# Helical Contacts Between a Minibinder and Superoxide Dismutase

The target is the copper-zinc superoxide dismutase of a decapod crustacean, an enzyme that converts superoxide into oxygen and hydrogen peroxide. The binder is a small helical protein of 81 residues.

Target sequence: MYAKCDLQPNVDVPESTVGGSIVISQLRGGKGPVYFDLKLSGFDVASTGRIHGFHVHERAVTDGSCGSTGGHFNPHGQTHGAQDASVRHVGDLGNIEVDENGNLDGHIVTDRLVAFSGPNNIISKAIVVHAGEDDLGLGGDSGSPATGNAGGRLACCNIHIKVVPYFRFKG

Starting binder sequence: GLSEEEAEEFADDLILLRVLGNGRRYEEVLAKFRAKAEDESLDEEVREVARELAEEIEKNGKDYARAAEAAAEVLEAVIEQ

Here is the predicted structure of the unmutated complex.
Amino acid sequence: MYAKCDLQPNVDVPESTVGGSIVISQLRGGKGPVYFDLKLSGFDVASTGRIHGFHVHERAVTDGSCGSTGGHFNPHGQTHGAQDASVRHVGDLGNIEVDENGNLDGHIVTDRLVAFSGPNNIISKAIVVHAGEDDLGLGGDSGSPATGNAGGRLACCNIHIKVVPYFRFKG
Amino acid sequence: GLSEEEAEEFADDLILLRVLGNGRRYEEVLAKFRAKAEDESLDEEVREVARELAEEIEKNGKDYARAAEAAAEVLEAVIEQ
Repeated sequence: MYAKCDLQPNVDVPESTVGGSIVISQLRGGKGPVYFDLKLSGFDVASTGRIHGFHVHERAVTDGSCGSTGGHFNPHGQTHGAQDASVRHVGDLGNIEVDENGNLDGHIVTDRLVAFSGPNNIISKAIVVHAGEDDLGLGGDSGSPATGNAGGRLACCNIHIKVVPYFRFKG
Repeated sequence: GLSEEEAEEFADDLILLRVLGNGRRYEEVLAKFRAKAEDESLDEEVREVARELAEEIEKNGKDYARAAEAAAEVLEAVIEQ
């Protein structure tokens, strides 16, 4: 199964040029990991560095404003954590690192907690790329267990089904 | 048109080629699609799709990520018909 997220700059951050394509996949049966295949560009490394928080948020983007996506996708009421932590938001996918030219191509984020069905379903949620580094819940202040202190939102997109209409049957 | 099961089976093989992309996986996926293309027990549309996917994979050589991506775009185009 494939889904797609067409990452667009946050309209609330006029200087952001961050964007790209995120192809999301899972094998049939929905019990294997979800793969996020990233082809991103437009990061201003001199301004925002190379390491950026990468999260699924609880609501779809409206009006191009990444603020409209709400908080991290958290259907189980957990605090913020690293991708490999036992306590994390479902949407906590850690950090991505772009190259010195502000690009990321051919990188796959793999996650075993997100899904395309059930309570952890990310379809119709949003992906948000943050301005700063996610401290992975280890920052030691009150912001850390809430958001990882990843800062503002550079870009976002809606996650939607791409390949094989899920409930269509031809016989 | 392809059944949902037929389309998902093709999609799974392309996902595995992209994620696990190595010479062994490439050869296995390519051989599987070629075998389907020549399997007269399958519907002609399934055989034609398998042929197109095999050709697309082969065209990209040992760039397994590009091969899988290009073939997935072909599969998407077929399903959307």

The structures and effects described here all come from a structure prediction model, and real binding may turn out differently.

## The site and the starting interface

The starting binder meets the target mainly through helix 1 and helix 4. In helix 1, the binder's Ile15 sits among the target's Tyr2, Ser25, Leu27 and Tyr35, with the binder's Leu16 beside Leu27. Charged pairs flank this nonpolar centre: the binder's Asp12 with the target's Arg28, and the binder's Arg18 with the target's Asp37. In helix 4, the binder's Ala72 faces the target's Tyr2, while Glu76 reaches the target's Lys162.

Each variant below carries one or two swaps and is compared with the template, the best design up to that point.

## Helix 4 and helix 1 over the strands

The first variant carries Glu76Leu, in helix 4. It is predicted to strengthen binding and becomes the template. The original glutamate forms a salt bridge with the target's Lys162 and also touches Val163. The leucine gives up that charge pair but still lies against Lys162 and adds contact with the target's Tyr2, as the whole binder shifts slightly. A likely reason is that a nonpolar side chain suits the tyrosine ring better than a charged one does.

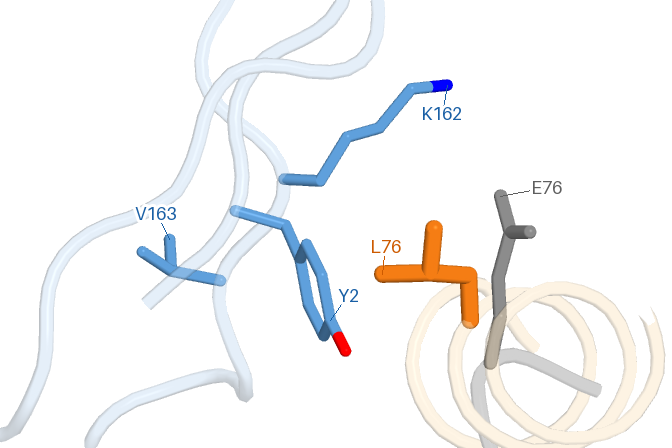
Close-up of Glu76Leu, with the old side chain in gray, the new one in orange, and the target's Tyr2, Lys162 and Val163 in blue. Only one of the repeated predictions is pictured each time, with dashes for its possible hydrogen bonds; the discussion ignores those that don't recur across predictions.

Next comes Asp12Asn, in helix 1. This swap is predicted to weaken binding greatly, so the template stays as it is. In the template, Asp12 touches the target's Leu27 and Arg28, forms a salt bridge with Arg28, and hydrogen-bonds to that residue's backbone. With asparagine, the model no longer places the binder reliably. The two side chains are nearly the same size, so the lost negative charge opposite Arg28 is the probable cause.

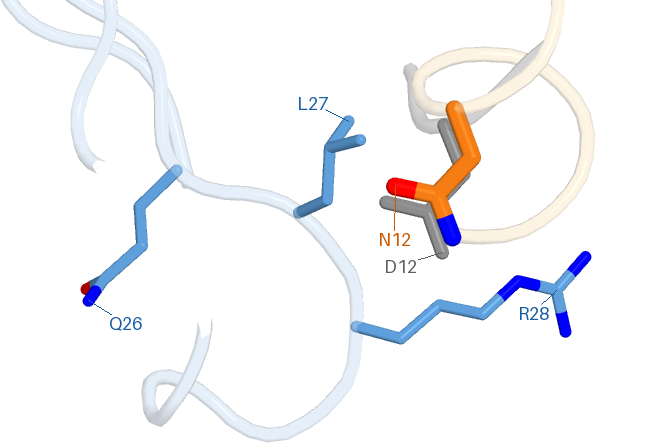
Close-up of Asp12Asn with the target's Gln26, Leu27 and Arg28.

Leu14Glu is also in helix 1. The variant is predicted to bind far more weakly than the template, which is kept. The original leucine makes only slight contact with the target's Tyr2. The glutamate appears in a different binding arrangement, where it lies against the target's Phe167 and hydrogen-bonds to its backbone. That new bond does not rescue the design, perhaps because a charged side chain is a poor substitute for a nonpolar one at this edge of the interface.

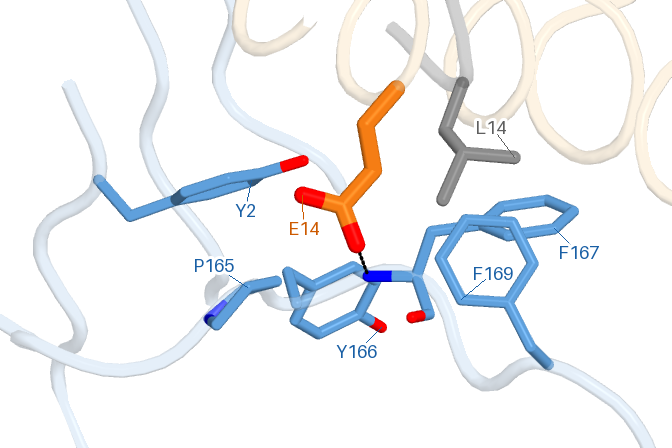
Close-up of Leu14Glu with the target's Tyr2, Pro165, Tyr166, Phe167 and Phe169.

Back in helix 4, the next variant carries Ala72Met. Binding is predicted to weaken greatly, and the template does not change. Alanine only grazes the target's Tyr2, whereas methionine presses fully against it. The gain is local, however: the binder shifts, its Ala11 loses Tyr2, and its Ile15 loses both Tyr2 and Tyr35. The longer side chain probably takes up room that the neighbouring helix needs.

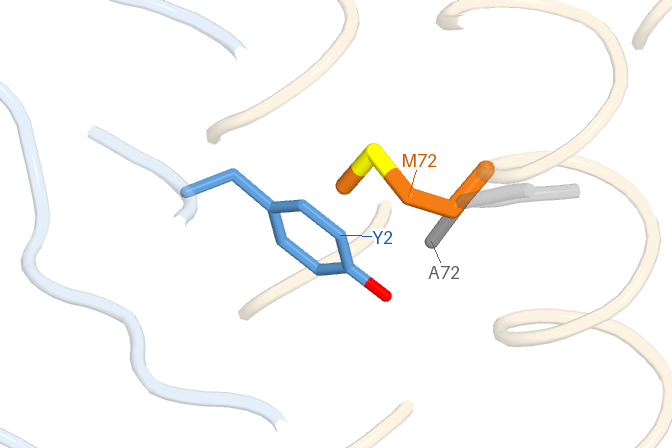
Close-up of Ala72Met with the target's Tyr2.

## Helix 1 at its edge, with helix 4 alongside

Leu16Tyr is a helix 1 swap. It is predicted to weaken binding by a large margin and is not carried forward. Leu16 lies against the target's Leu27 in the template. No trustworthy placement is predicted for the tyrosine, so there are no new contacts to explain the result. The ring's greater bulk may not fit here, but that remains a guess.

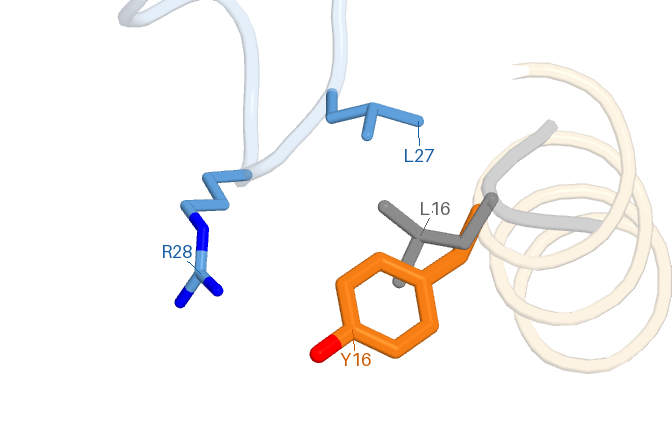
Close-up of Leu16Tyr with the target's Leu27 and Arg28.

The following variant joins two swaps, Glu9Tyr in helix 1 + Ala72Phe in helix 4. Together they are predicted to weaken binding greatly, leaving the template in place. Both new rings gain contact: Tyr9 with the target's Arg28, which Glu9 had only brushed, and Phe72 with the target's Tyr2. Meanwhile the binder's Leu76 loses the target's Lys162. Crowding by the larger side chains could explain this, though the pair does not show which swap does the harm.

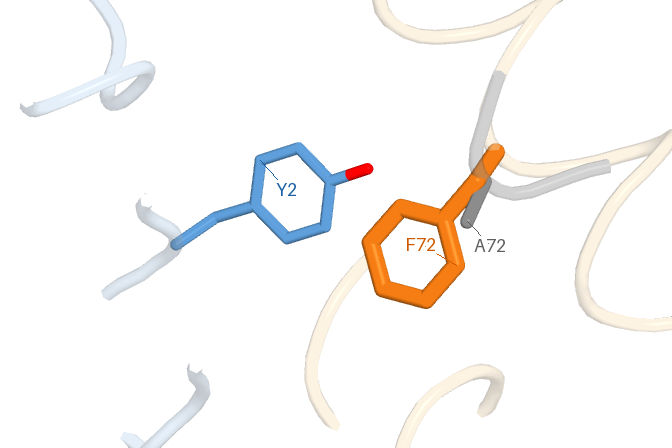
Close-up of Ala72Phe with the target's Tyr2.

## The N-terminal loop and the middle of helix 1

Another pair follows, Ser3Leu in the N-terminal loop + Val19Tyr in helix 1. The variant is predicted to strengthen binding and replaces the template. Ser3 makes only minor contact with the target's Val164, while Leu3 rests against Tyr166. Val19 touches the target's Tyr35; Tyr19 keeps that contact, adds Ile108, and hydrogen-bonds to Asp37.

The binder shifts as well. Its Glu8 gains the target's Val163 and its Ile15 gains Gln26, while its Arg18 loses Ile108 and a hydrogen bond to the backbone of Gly106. The binder's Glu69 also moves away from the like-charged Asp105 of the target, which it had approached after Glu76Leu. Larger side chains offering more contact would account for the gain, but the credit cannot be divided between the two swaps.

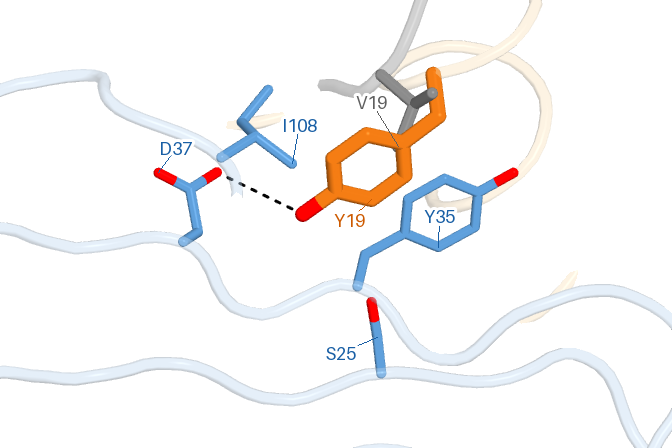
Close-up of Val19Tyr with the target's Ser25, Tyr35, Asp37 and Ile108.

Ile15Met falls at the centre of helix 1. It is predicted to weaken binding greatly, and the template remains. The isoleucine touches five target residues: Tyr2, Ser25, Gln26, Leu27 and Tyr35. With methionine, the binder's position can no longer be predicted with confidence. Both side chains are nonpolar and similar in size, so the contacts do not explain why the effect is so large.

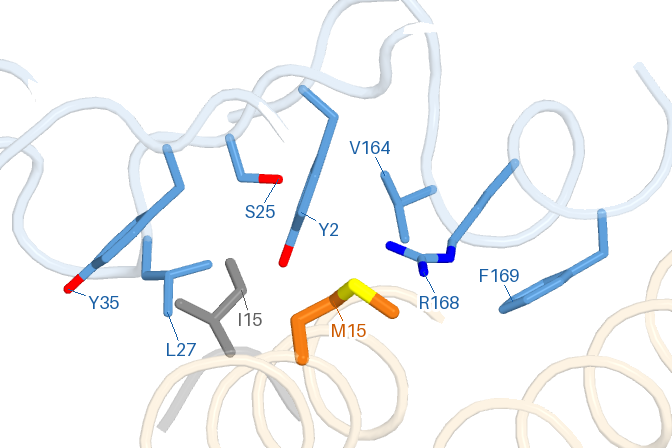
Close-up of Ile15Met with the target's Tyr2, Ser25, Leu27, Tyr35, Val164, Arg168 and Phe169.

## The end of helix 4 and the N-terminus

Glu80Phe lies near the end of helix 4. This variant is predicted to strengthen binding by a large margin and becomes the template. Glu80 touches the target's Lys162 and forms a salt bridge with it. Phe80 loses the salt bridge but spreads over Lys4, His160, Ile161 and Lys162.

Contacts at the N-terminus grow too. The binder's Leu3 reaches the target's Pro165, and its Glu4 gains a backbone-to-backbone hydrogen bond with Pro165 and a side-chain hydrogen bond to Tyr166. The broad aromatic ring probably covers this patch better than the glutamate can.

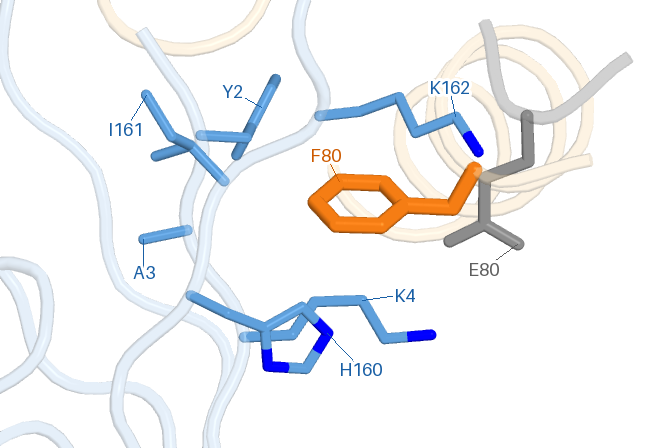
Close-up of Glu80Phe with the target's Tyr2, Ala3, Lys4, His160, Ile161 and Lys162.

Gly1Ser changes the first residue of the binder. Binding is predicted to weaken greatly, and the swap is dropped. Residue 1 makes only light contact in either form, with the target's Arg168 as glycine and with Pro165 as serine. Larger changes occur nearby: the binder's Leu3 loses Tyr166 and Arg168, and its Glu4 loses Val164, while its Glu45, Val49 and Val78 gain Phe167. The serine's own contacts do not explain the result, although the disturbed N-terminus may contribute.

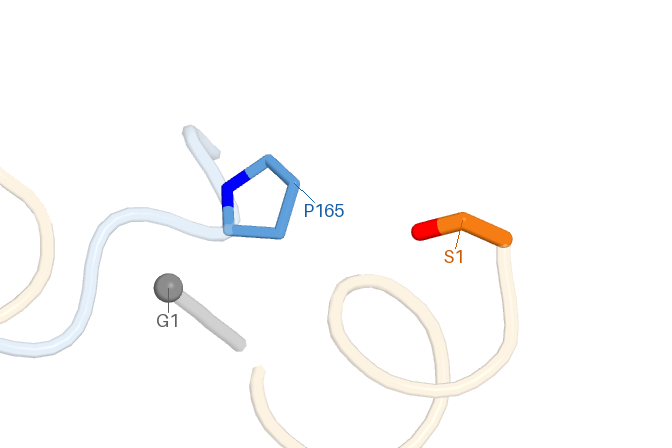
Close-up of Gly1Ser with the target's Pro165, the old binder laid onto the new arrangement.

Phe80Lys returns to the end of helix 4. It is predicted to weaken binding greatly, so the template stands. The phenylalanine's contacts with Lys4, His160 and Ile161 of the target disappear, and the lysine only skims Lys162. Elsewhere, the binder's Leu76 gains Lys162, but its Leu3 loses Pro165 and its Glu4 loses both Val164 and the backbone hydrogen bond with Pro165. A positive charge is probably unwelcome so close to the target's own lysines.

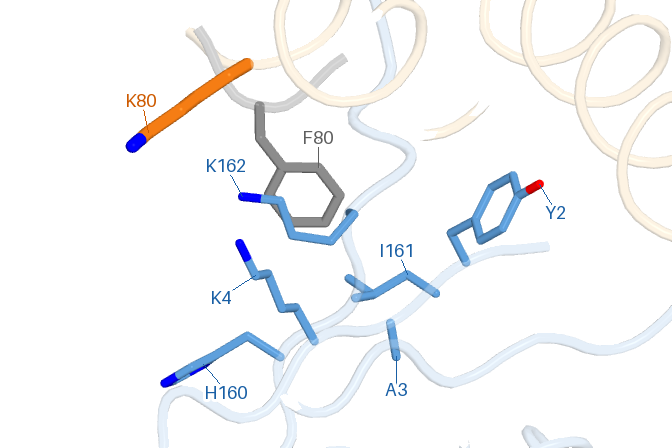
Close-up of Phe80Lys with the target's Tyr2, Ala3, Lys4, His160, Ile161 and Lys162.

Glu8Asp in helix 1 + Phe80Leu in helix 4 form the next variant. The combination is predicted to weaken binding greatly and is set aside. Glu8 touches the target's Met1 and Arg28 and hydrogen-bonds to the backbone of Met1; Asp8 keeps only Arg28. Leu80 keeps only Lys162 out of the four residues that Phe80 covers.

The binder's Leu3 also loses Pro165, and its Glu4 loses its hydrogen bonds with Pro165 and Tyr166. Both new side chains are smaller and reach less of the target, a plausible reason for the loss, but the two effects cannot be separated.

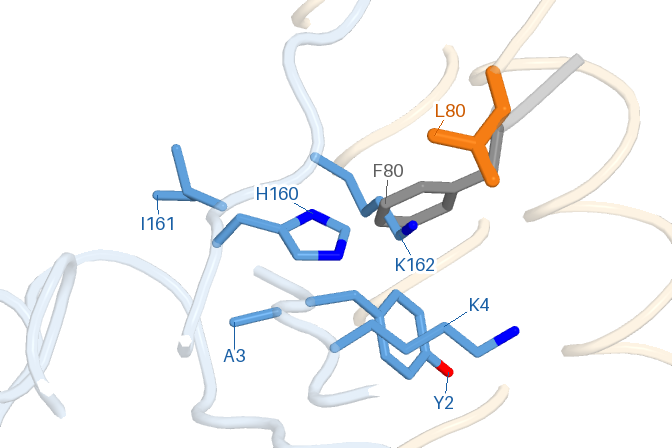
Close-up of Phe80Leu with the target's Tyr2, Ala3, Lys4, His160, Ile161 and Lys162.

## The N-terminal loop, helix 3 and the start of helix 1

The next variant combines Leu3Ile in the N-terminal loop + Leu14Met in helix 1. It is predicted to bind far more weakly than the template, which is retained. Leu3 touches the target's Pro165, Tyr166, Phe167 and Arg168, whereas Leu14 has only a slight contact with Tyr2. Neither new side chain receives a dependable position. Both swaps exchange one nonpolar side chain for another, so the contacts neither explain the loss nor show which swap matters more.

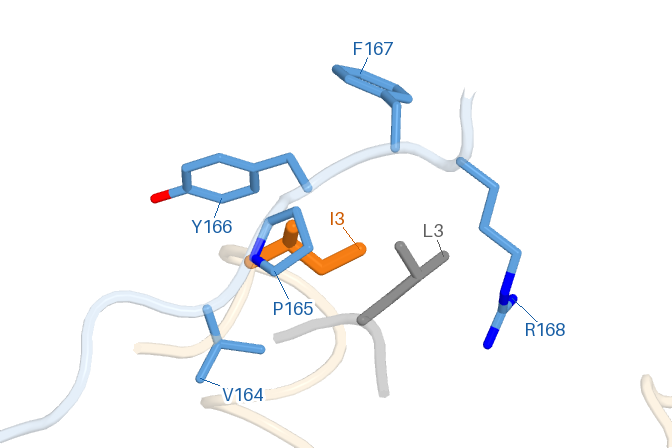
Close-up of Leu3Ile with the target's Val164, Pro165, Tyr166, Phe167 and Arg168, the variant laid onto the earlier design.

Val46Tyr is in helix 3. This swap is predicted to weaken binding greatly and is not kept. Val46 sits at the margin, just reaching the target's Arg168, and Tyr46 has no lasting contact with the target. The binder's Ile79 gains Val164, but its Leu3 loses Pro165, and its Glu4 loses Val164 and the backbone hydrogen bond with Pro165. The larger ring may disturb the nearby N-terminal contacts without making any of its own.

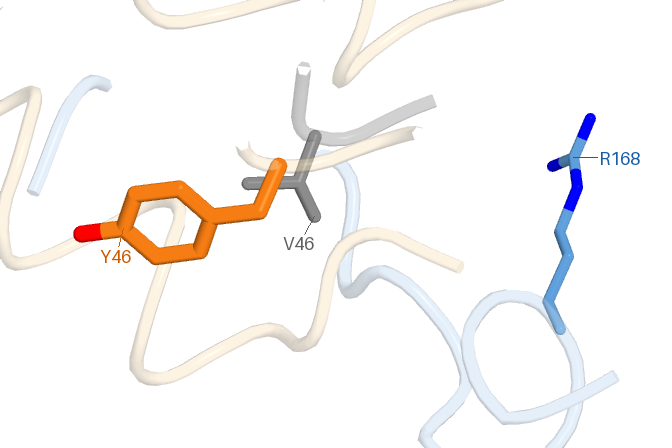
Close-up of Val46Tyr with the target's Arg168.

Glu4Ile is at the start of helix 1. Binding is predicted to weaken greatly, and the template is unchanged. Glu4 lies against the target's Val164 and Tyr166, hydrogen-bonds to Tyr166, and shares a backbone hydrogen bond with Pro165. Isoleucine retains only faint contact with Val164 and Tyr166, and both hydrogen bonds are gone. The binder's Leu3 also loses Pro165 and Phe167, and its Ile15 loses Gln26, while its Ile79 gains Val164. A nonpolar side chain cannot replace the glutamate's hydrogen bond to Tyr166, which probably contributes to the loss.

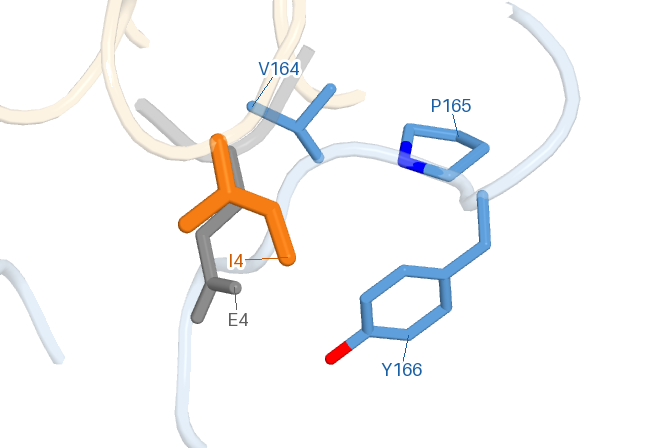
Close-up of Glu4Ile with the target's Val164, Pro165 and Tyr166.

Leu16Glu revisits the edge of helix 1. It is predicted to weaken binding, plainly but less drastically than Leu16Tyr, and is not carried forward. The glutamate still lies against the target's Leu27, as the leucine does. Elsewhere, the binder's Phe80 gains Ala3, and its Glu4 loses the hydrogen bond to Tyr166. A charged side chain is probably a poorer partner for Leu27 than a nonpolar one.

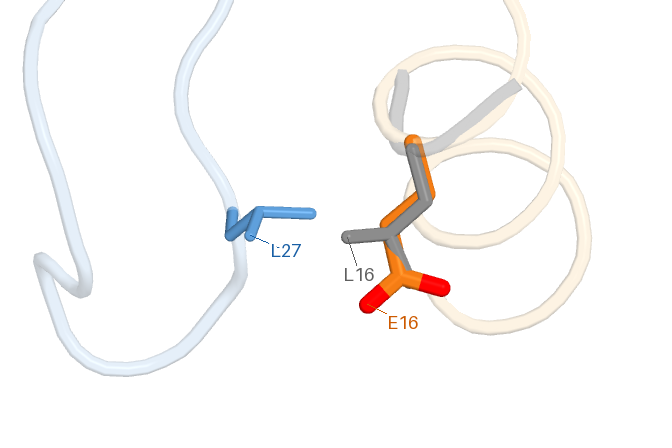
Close-up of Leu16Glu with the target's Leu27.

## The best design

The best design is the variant that introduced Glu80Phe. It differs from the starting binder by Ser3Leu, Val19Tyr, Glu76Leu and Glu80Phe, and it is predicted to bind far more strongly than that starting point.

Final binder sequence: GLLEEEAEEFADDLILLRYLGNGRRYEEVLAKFRAKAEDESLDEEVREVARELAEEIEKNGKDYARAAEAAAEVLLAVIFQ

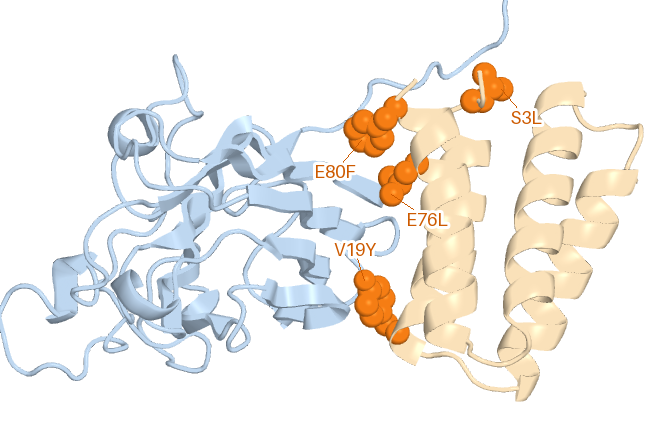
The whole final complex, with the target in pale blue, the binder in pale orange, and the side chains that differ from the start shown as orange spheres.

## What this target wants from a binder

The predictions favor a nonpolar core framed by well-placed acidic side chains. In helix 1, Ile15 fills the centre, against the target's Tyr2, Leu27 and Tyr35, and even the similar methionine is predicted to be much worse. Position 16 favors leucine beside the target's Leu27, over both tyrosine and glutamate. Position 12 calls for a negative charge facing the target's Arg28. Tyrosine at position 19 looks useful near Tyr35, Asp37 and Ile108, although it was tested only together with Ser3Leu.

In helix 4, position 72 favors a small side chain: methionine alone is predicted to be harmful, and phenylalanine does poorly in a pair. Position 76 favors leucine over glutamate near Tyr2. Position 80 favors a broad aromatic ring over Lys4, His160, Ile161 and Lys162. Glutamate and lysine are both predicted to be weaker there, as is leucine, though leucine was tested only alongside Glu8Asp.

At the N-terminus, Leu3 and Glu4 meet the target's loop from Val164 to Arg168. Glu4 is supported by a swap of its own, while the evidence for Leu3 comes only from pairs. The things to avoid are added bulk at position 72, a positive charge beside the target's lysines, the loss of the acid opposite Arg28, and changes that disturb the N-terminal contacts, even from residues that hardly meet the target themselves.